# A nanobody against a Streptomyces crystallin-domain protein

The starting design is a 118-residue nanobody that sits mainly on loops of its target, a beta/gamma crystallin 'Greek key' domain-containing protein from Streptomyces.

Target sequence: MRIRRTLRTAITSTVMTGVFVLGTGVASASSFLSWEGPQNTGRAKEVFACGCNNIDPNFRAAYRFKHTGQDATMYNQDNCQGQSHFTFHGSQESRDPFGWRSVFFHC

Starting nanobody: EVQLVESGGGVVQPGRSLRLSCAASGFTLSDSFMHWVRQAPGKGLEWIGNIGKDGTTRYNPSLKSLVTISRDDSTNTLYLQMNSLRAEDTAIYYCARIDEDEPPQWYWGKGTLVTVSS

Predicted complex (target, then binder):
């Protein structure tokens, strides 16, 4: 039985001075969840917008990627800049920290 | 070589305060996110909080009113102040560093035991 996903309005938390940026992209069915503490402790944040999402630097201690439709490419720089480091083709998680600064969902 | 050495644990009466130290060597504390974590007997790890590179502190909401994290950059030492200690605060307390360089990894101290007991 597949849990029906509601369309999620993707909201970026980034507000740029002098330019009003609306984080209104189409939501991915896949998502990247990251924790503030080691071994999946503390609070977590989730990103799921199609295209590029920056990862909060306070939430890099552990992760869970759920693949339910879209691959995700991880970058060691903000704004999906530079050479990509890794692409998820399936669900994966880690209790260990990661250095990724951004994630691109391929919708 | 990165090393983290916790100290200041011991037996303390309920209602008292205690300050733990984490002496760091092999890196500058203000270049890393530093964490405090504890493990009570028979329990999983519990995140206490962290201090970021700019000195901003973040806390587990359930502990926020009881703990304060600080650091002294001149001595490269991380601190955990705990107030109004209760028996449930009995745990091994660890400091931990995230090294975000490739490959990312945790560095853990050996822990210091705090026993809250009459």

Numbering runs sequentially along each chain, not by an antibody scheme. Every complex here is a computed model, and every outcome is a prediction rather than a measurement.

The binder's framework residues Val37, Leu45, Trp47 and Trp108 cover the target loop from Glu36 to Gly42, while its Pro61 rests on target Arg43. CDR1 and CDR2 meet the target around Asn58, with CDR2 also reaching Glu36 and Arg43. CDR3 lies over a nonpolar surface formed by target Pro38, Ala61, Pro97 and Phe98.

Each step is compared with the baseline, the best design so far, and its substitutions are kept only if they improve on it.

## The CDR2 and CDR3 contacts

What does Arg58Glu + Ile98Arg do to the starting design?

The modelled interaction gets much weaker, and no reliable binding pose remains. Binder Arg58, in CDR2, normally forms a salt bridge with target Glu36, while Ile98, in CDR3, rests on target Ala61 and Pro97. Glutamate would set one negative charge against another, and arginine would bring charge onto a nonpolar surface. Either could be responsible.

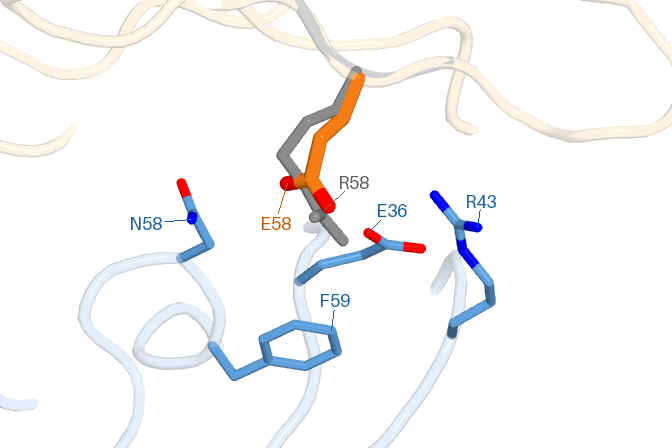
Arg58Glu laid onto the earlier pose, with the old side chain gray, the new one orange, and target Glu36, Arg43, Asn58 and Phe59 blue. Here and below, any dashes link polar atoms that lie close in one sampled model; a bond that most other predictions lack is treated as absent in the text.

How does Arg58His + Tyr59Glu compare?

It is predicted to be about neutral. Histidine keeps contact with target Asn58 and loses the salt bridge, but also removes a positive charge near target Arg43. Binder position 59 loses its backbone hydrogen bond to Arg43, while binder Asn50 gains a hydrogen bond to target Asn58. These gains and losses may cancel, and the baseline stays.

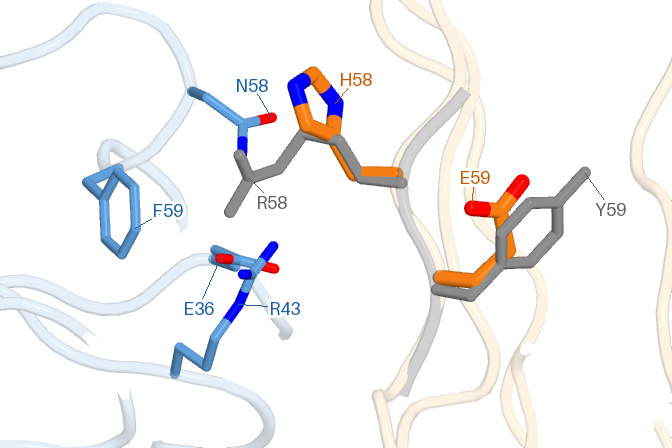
Arg58His + Tyr59Glu with target Glu36, Arg43, Asn58 and Phe59.

What follows from Asn50Lys + Pro104Leu?

The predicted effect is strongly negative, and the binder cannot be placed with confidence. In the baseline, its Asn50 only grazes target Glu36, and its Pro104 lies against target Pro97 and Phe98. Lysine may be too long for its place in CDR2, or losing the rigid proline may loosen CDR3.

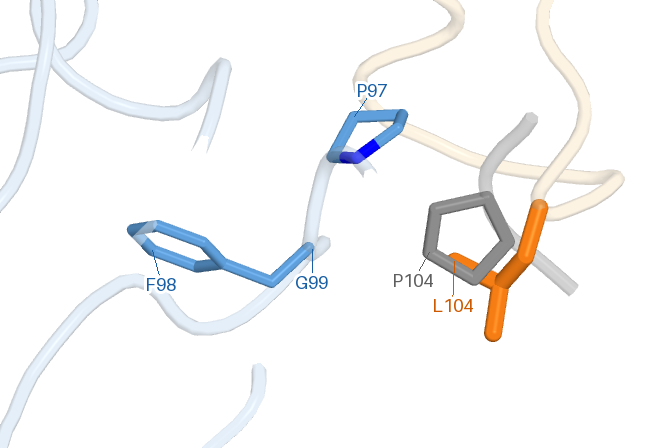
Pro104Leu laid onto the earlier pose, beside target Pro97, Phe98 and Gly99.

How does the binder respond to Tyr59Leu + Ile98Thr?

This pair is predicted to be highly deleterious and yields no dependable complex. Binder Tyr59 bonds to target Arg43 through its backbone, which leucine could in principle also do, although the ring may help position it. Threonine is smaller and more polar than isoleucine and may cover target Ala61 and Pro97 less well.

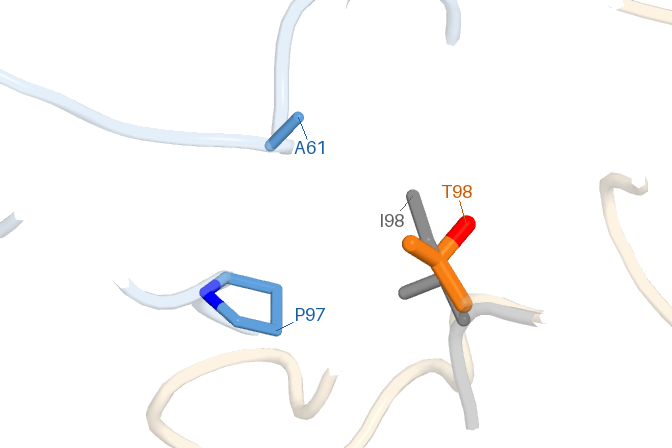
Ile98Thr laid onto the earlier pose, with target Ala61 and Pro97.

What about the adjacent CDR3 substitutions Pro104Gly + Gln105Arg?

The modelled interaction weakens sharply, leaving the pose uncertain. Binder Gln105 has only a glancing contact with target Pro97, whereas Pro104 sits against both Pro97 and Phe98 of the target. Glycine removes that ring and frees the backbone. Both replacements of Pro104 fare poorly, which suggests a role for proline, though neither comes alone.

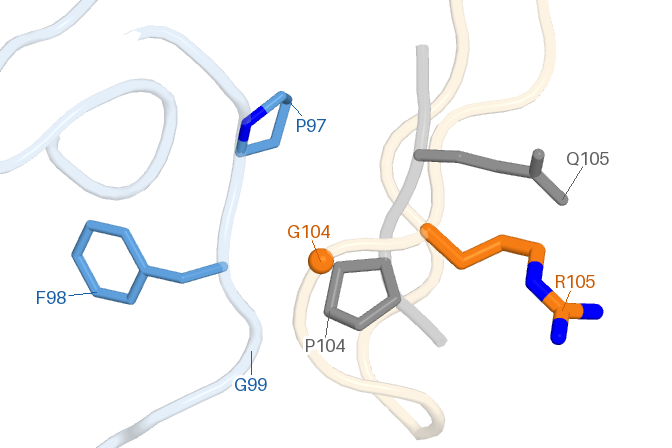
Pro104Gly + Gln105Arg near target Pro97, Phe98 and Gly99.

## CDR1 and CDR3

Does Phe33Tyr + Tyr59Ser change anything?

The modelled interaction is essentially unchanged, so neither substitution is kept. In CDR1, tyrosine lies on target Pro57 and Asn58 as phenylalanine does, which fits their shared ring. Serine at binder position 59 loses the backbone bond to target Arg43, and binder Asn50 again gains a hydrogen bond to target Asn58, perhaps compensating.

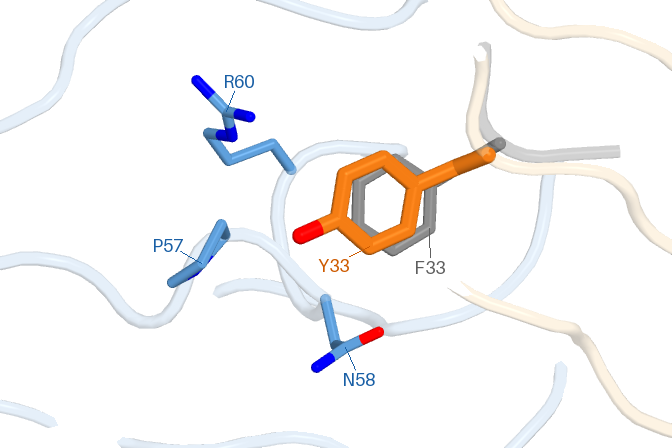
Phe33Tyr with target Pro57, Asn58 and Arg60.

What is the effect of Phe33Arg + Gln105Arg?

The predicted effect is positive, and both substitutions enter the baseline. Binder Arg33 gives up the ring's contact with target Pro57 but donates a hydrogen bond to target Asn58, whose amide suits a polar partner. Arg105, like the glutamine before it, hardly reaches target Pro97. Elsewhere, binder Glu102 gains a hydrogen bond to target His85. The new bonds may explain the gain, but neither substitution can take sole credit.

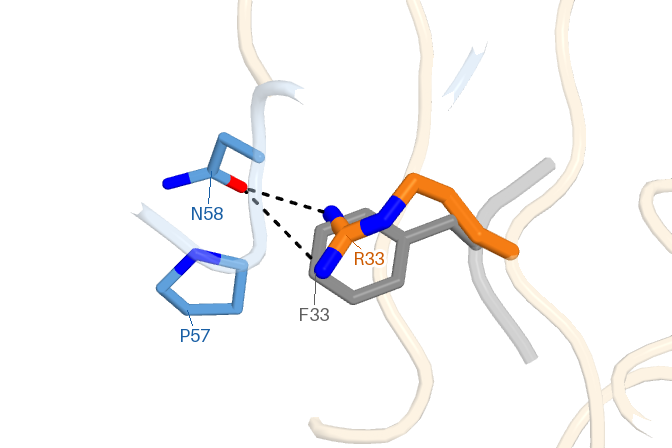
Phe33Arg beside target Pro57 and Asn58.

Where does Ile98Leu + Trp106Tyr take the design?

The modelled interaction gets stronger, and this pair is also carried forward. Leucine keeps isoleucine's contact with target Pro97, and the smaller ring of tyrosine still spans target Pro38, Ala61 and Pro97. Binder Trp108 now reaches target Gln39, while the bond from binder Glu102 to target His85 disappears. A better fit of the reshaped CDR3 is plausible, and the His85 bond appears dispensable.

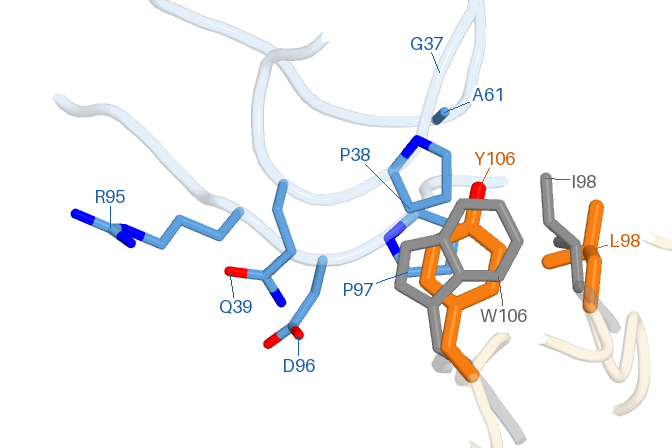
Ile98Leu + Trp106Tyr among target residues including Pro38, Gln39, Ala61 and Pro97.

## Around target Glu36, Arg43 and Asn58

How does His35Val + Arg58Thr fare?

It is predicted to be strongly deleterious, with no trustworthy pose. In the baseline, His35 of CDR1 leans on target Pro38, and Arg58 reaches target Glu36 and Asn58. Both replacements are short, branched side chains that may fall short of those partners, and threonine cannot form the salt bridge.

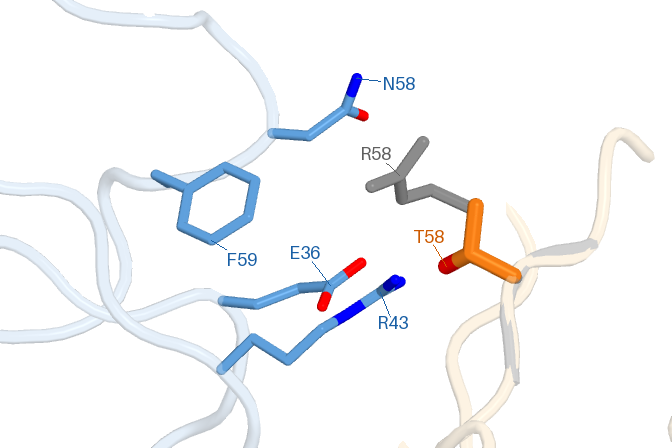
Arg58Thr laid onto the earlier pose, with target Glu36, Arg43, Asn58 and Phe59.

What happens with Arg58Lys + Arg105Asp?

The modelled interaction becomes far weaker, and the binder's placement is unresolved. Lysine keeps the charge that attracts target Glu36 but lacks arginine's broad, flat hydrogen-bonding group. Aspartate reverses the charge at binder position 105, which only skims target Pro97. The baseline contacts do not clearly explain so large a loss.

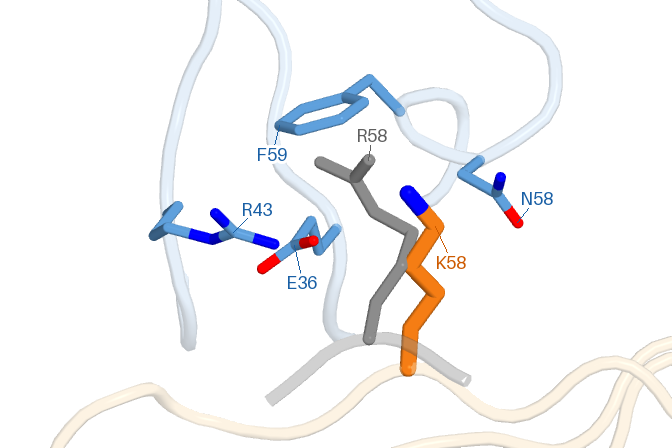
Arg58Lys near target Glu36, Arg43, Asn58 and Phe59.

And His35Gly + Arg58His?

Here the predicted effect is large and negative, with no convincing complex. Glycine removes the binder side chain that meets target Pro38, and histidine would probably give up the salt bridge to target Glu36. Since Arg58His is tolerated in an earlier step, suspicion falls on losing His35, although the baseline has also changed since then.

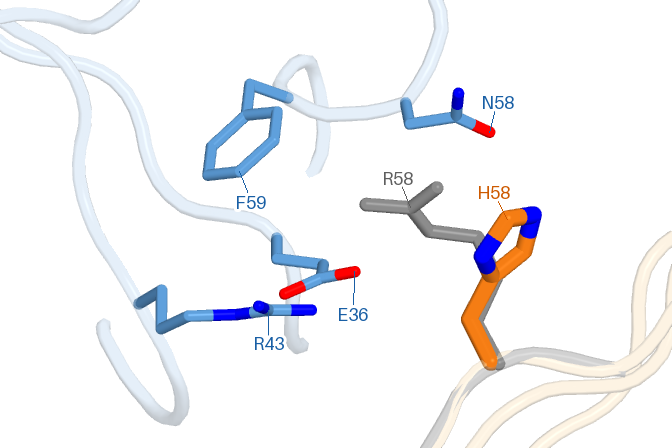
Arg58His laid onto the earlier pose, beside target Glu36, Arg43, Asn58 and Phe59.

What comes of Asn50Gly + Tyr59Leu, both in CDR2?

The modelled interaction gets much weaker. Binder position 50 loses its faint contact with target Glu36, and Leu59 only brushes target Arg43, as Tyr59 does in this baseline. Such small contact changes do not account for the result. Both steps containing Tyr59Leu fare poorly, but either substitution could be disturbing the shape of CDR2.

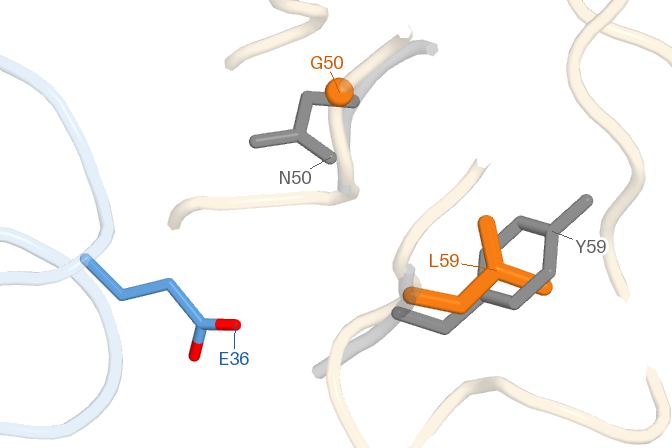
Asn50Gly + Tyr59Leu with target Glu36.

How does Arg33Gln + Arg58Glu turn out?

This step is predicted to be severely deleterious, and no pose can be assigned reliably. It replaces the binder arginines that hydrogen-bond to target Asn58 and pair with target Glu36. Glutamine can still form hydrogen bonds but has less reach. Glutamate may be repelled by Glu36, which would fit both appearances of Arg58Glu.

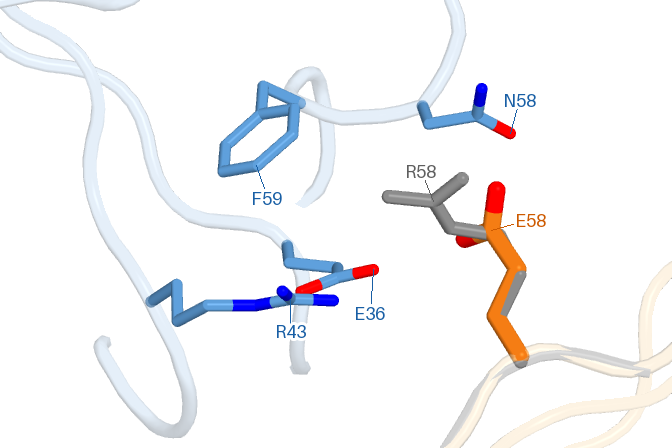
Arg58Glu laid onto the earlier pose, among target Glu36, Arg43, Asn58 and Phe59.

## The Pro38, Ala61 and Pro97 surface and the Arg43 contact

What does Tyr59Phe + Tyr106Asn do?

Its predicted effect is strongly negative. Binder Asn106 forms a hydrogen bond to target Asp96 and still touches Pro97, but loses the ring's contacts with Pro38 and Ala61. Binder Phe59 regains the backbone bond to target Arg43, and binder Leu98 now touches target Pro38. These additions apparently cannot make up for losing an aromatic ring over a nonpolar surface.

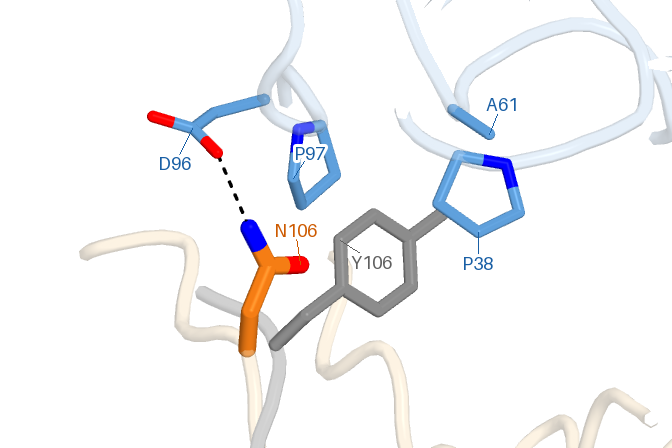
Tyr106Asn with target Pro38, Ala61, Asp96 and Pro97.

What if the pair is Tyr59Phe + Tyr106Phe?

The modelled interaction gets much stronger, and both substitutions join the baseline. Binder Phe106 retains the contacts with target Pro38, Ala61 and Pro97, and binder Phe59 makes the backbone bond to target Arg43. This variant differs from the previous one only at position 106, so phenylalanine is clearly favored over asparagine there. Relative to tyrosine, it may avoid the cost of placing a hydroxyl in nonpolar surroundings, though Tyr59Phe could share in that gain.

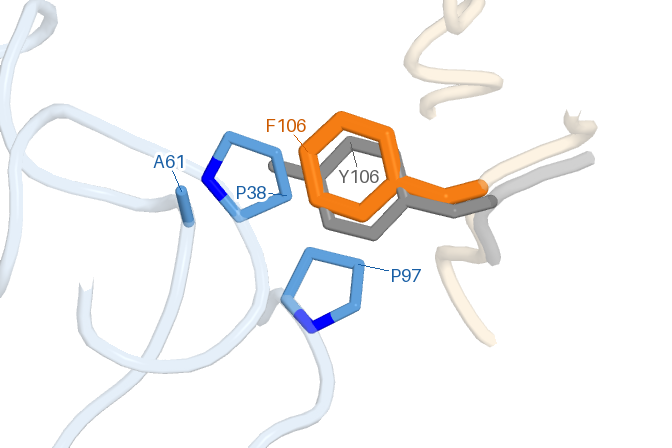
Tyr106Phe against target Pro38, Ala61 and Pro97.

How does Leu98Phe + Phe106Tyr compare with that baseline?

It is predicted to be highly deleterious. Binder position 98 still meets target Pro97, and position 106 still covers target Pro38, Ala61 and Pro97, so the contacts alone offer no explanation. The returning hydroxyl may be unfavorable, or the larger ring at 98 may crowd its neighbors.

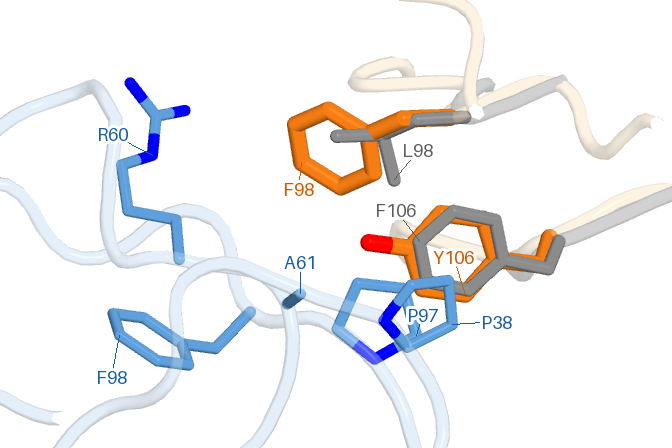
Leu98Phe + Phe106Tyr with the target's Pro38, Arg60, Ala61, Pro97 and Phe98.

What difference does Phe59Tyr + Pro103Asp make?

The predicted effect is about neutral, and the baseline stands. Tyrosine keeps the backbone bond to target Arg43, and CDR3 position 103 makes no lasting target contact as either proline or aspartate. This apparent indifference between the rings at binder position 59 suggests that Tyr106Phe drives the earlier large gain, although Pro103Asp could mask a difference.

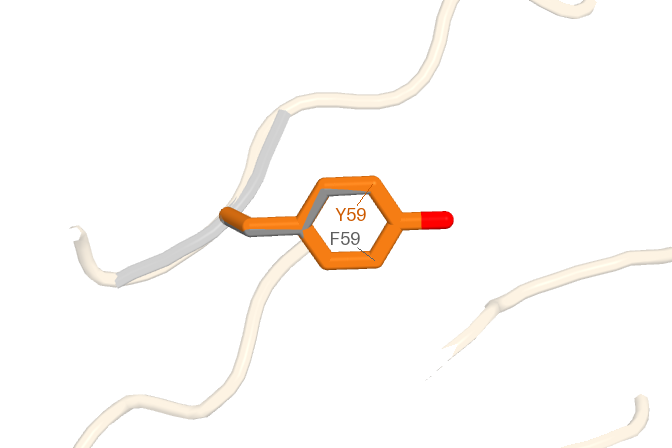
Phe59Tyr with the old binder laid onto the new pose and no target residue close enough to draw.

## The whole interface

The best design carries Phe33Arg + Tyr59Phe + Ile98Leu + Gln105Arg + Trp106Phe. Its modelled interaction is much stronger than that of the starting design, and its interface is predicted with confidence.

Final nanobody: EVQLVESGGGVVQPGRSLRLSCAASGFTLSDSRMHWVRQAPGKGLEWIGNIGKDGTTRFNPSLKSLVTISRDDSTNTLYLQMNSLRAEDTAIYYCARLDEDEPPRFYWGKGTLVTVSS

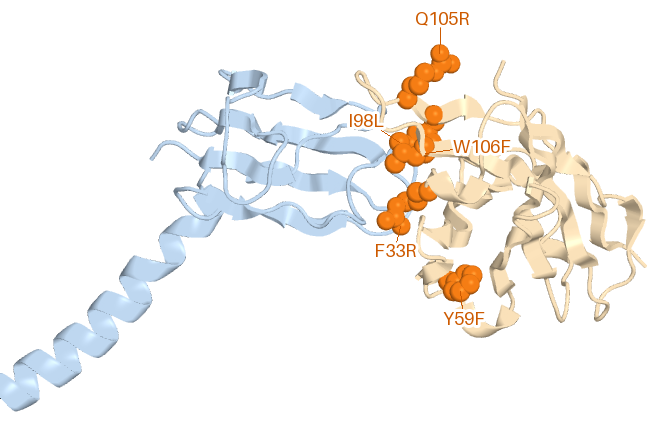
The final complex, with the target pale blue, the binder pale orange and the side chains that differ from the start as orange spheres.

What does this target want from a binder?

The predictions favor nonpolar cover for target Pro38, Ala61 and Pro97. The best combination has phenylalanine at binder position 106, leucine at 98 and proline at 104. Binder His35, Val37, Leu45, Trp47 and Trp108 enclose the target loop around Pro38, although the framework residues among them are never varied.

On the polar side, the predictions favor arginine at binder position 33 for a hydrogen bond to target Asn58, and arginine at 58 opposite target Glu36, with histidine tolerated in one setting. Binder position 59 bonds to target Arg43 through its backbone and accepts phenylalanine or tyrosine.

The substitutions to avoid, judged from paired changes, are a small polar residue at binder position 106, a charged, polar or bulky one at 98, glutamate, threonine or lysine at 58, and leucine at 59. Replacing His35, Asn50 or Pro104 also accompanies large predicted losses. An added hydrogen bond appears to be a poor trade when it costs the ring that covers the target's prolines.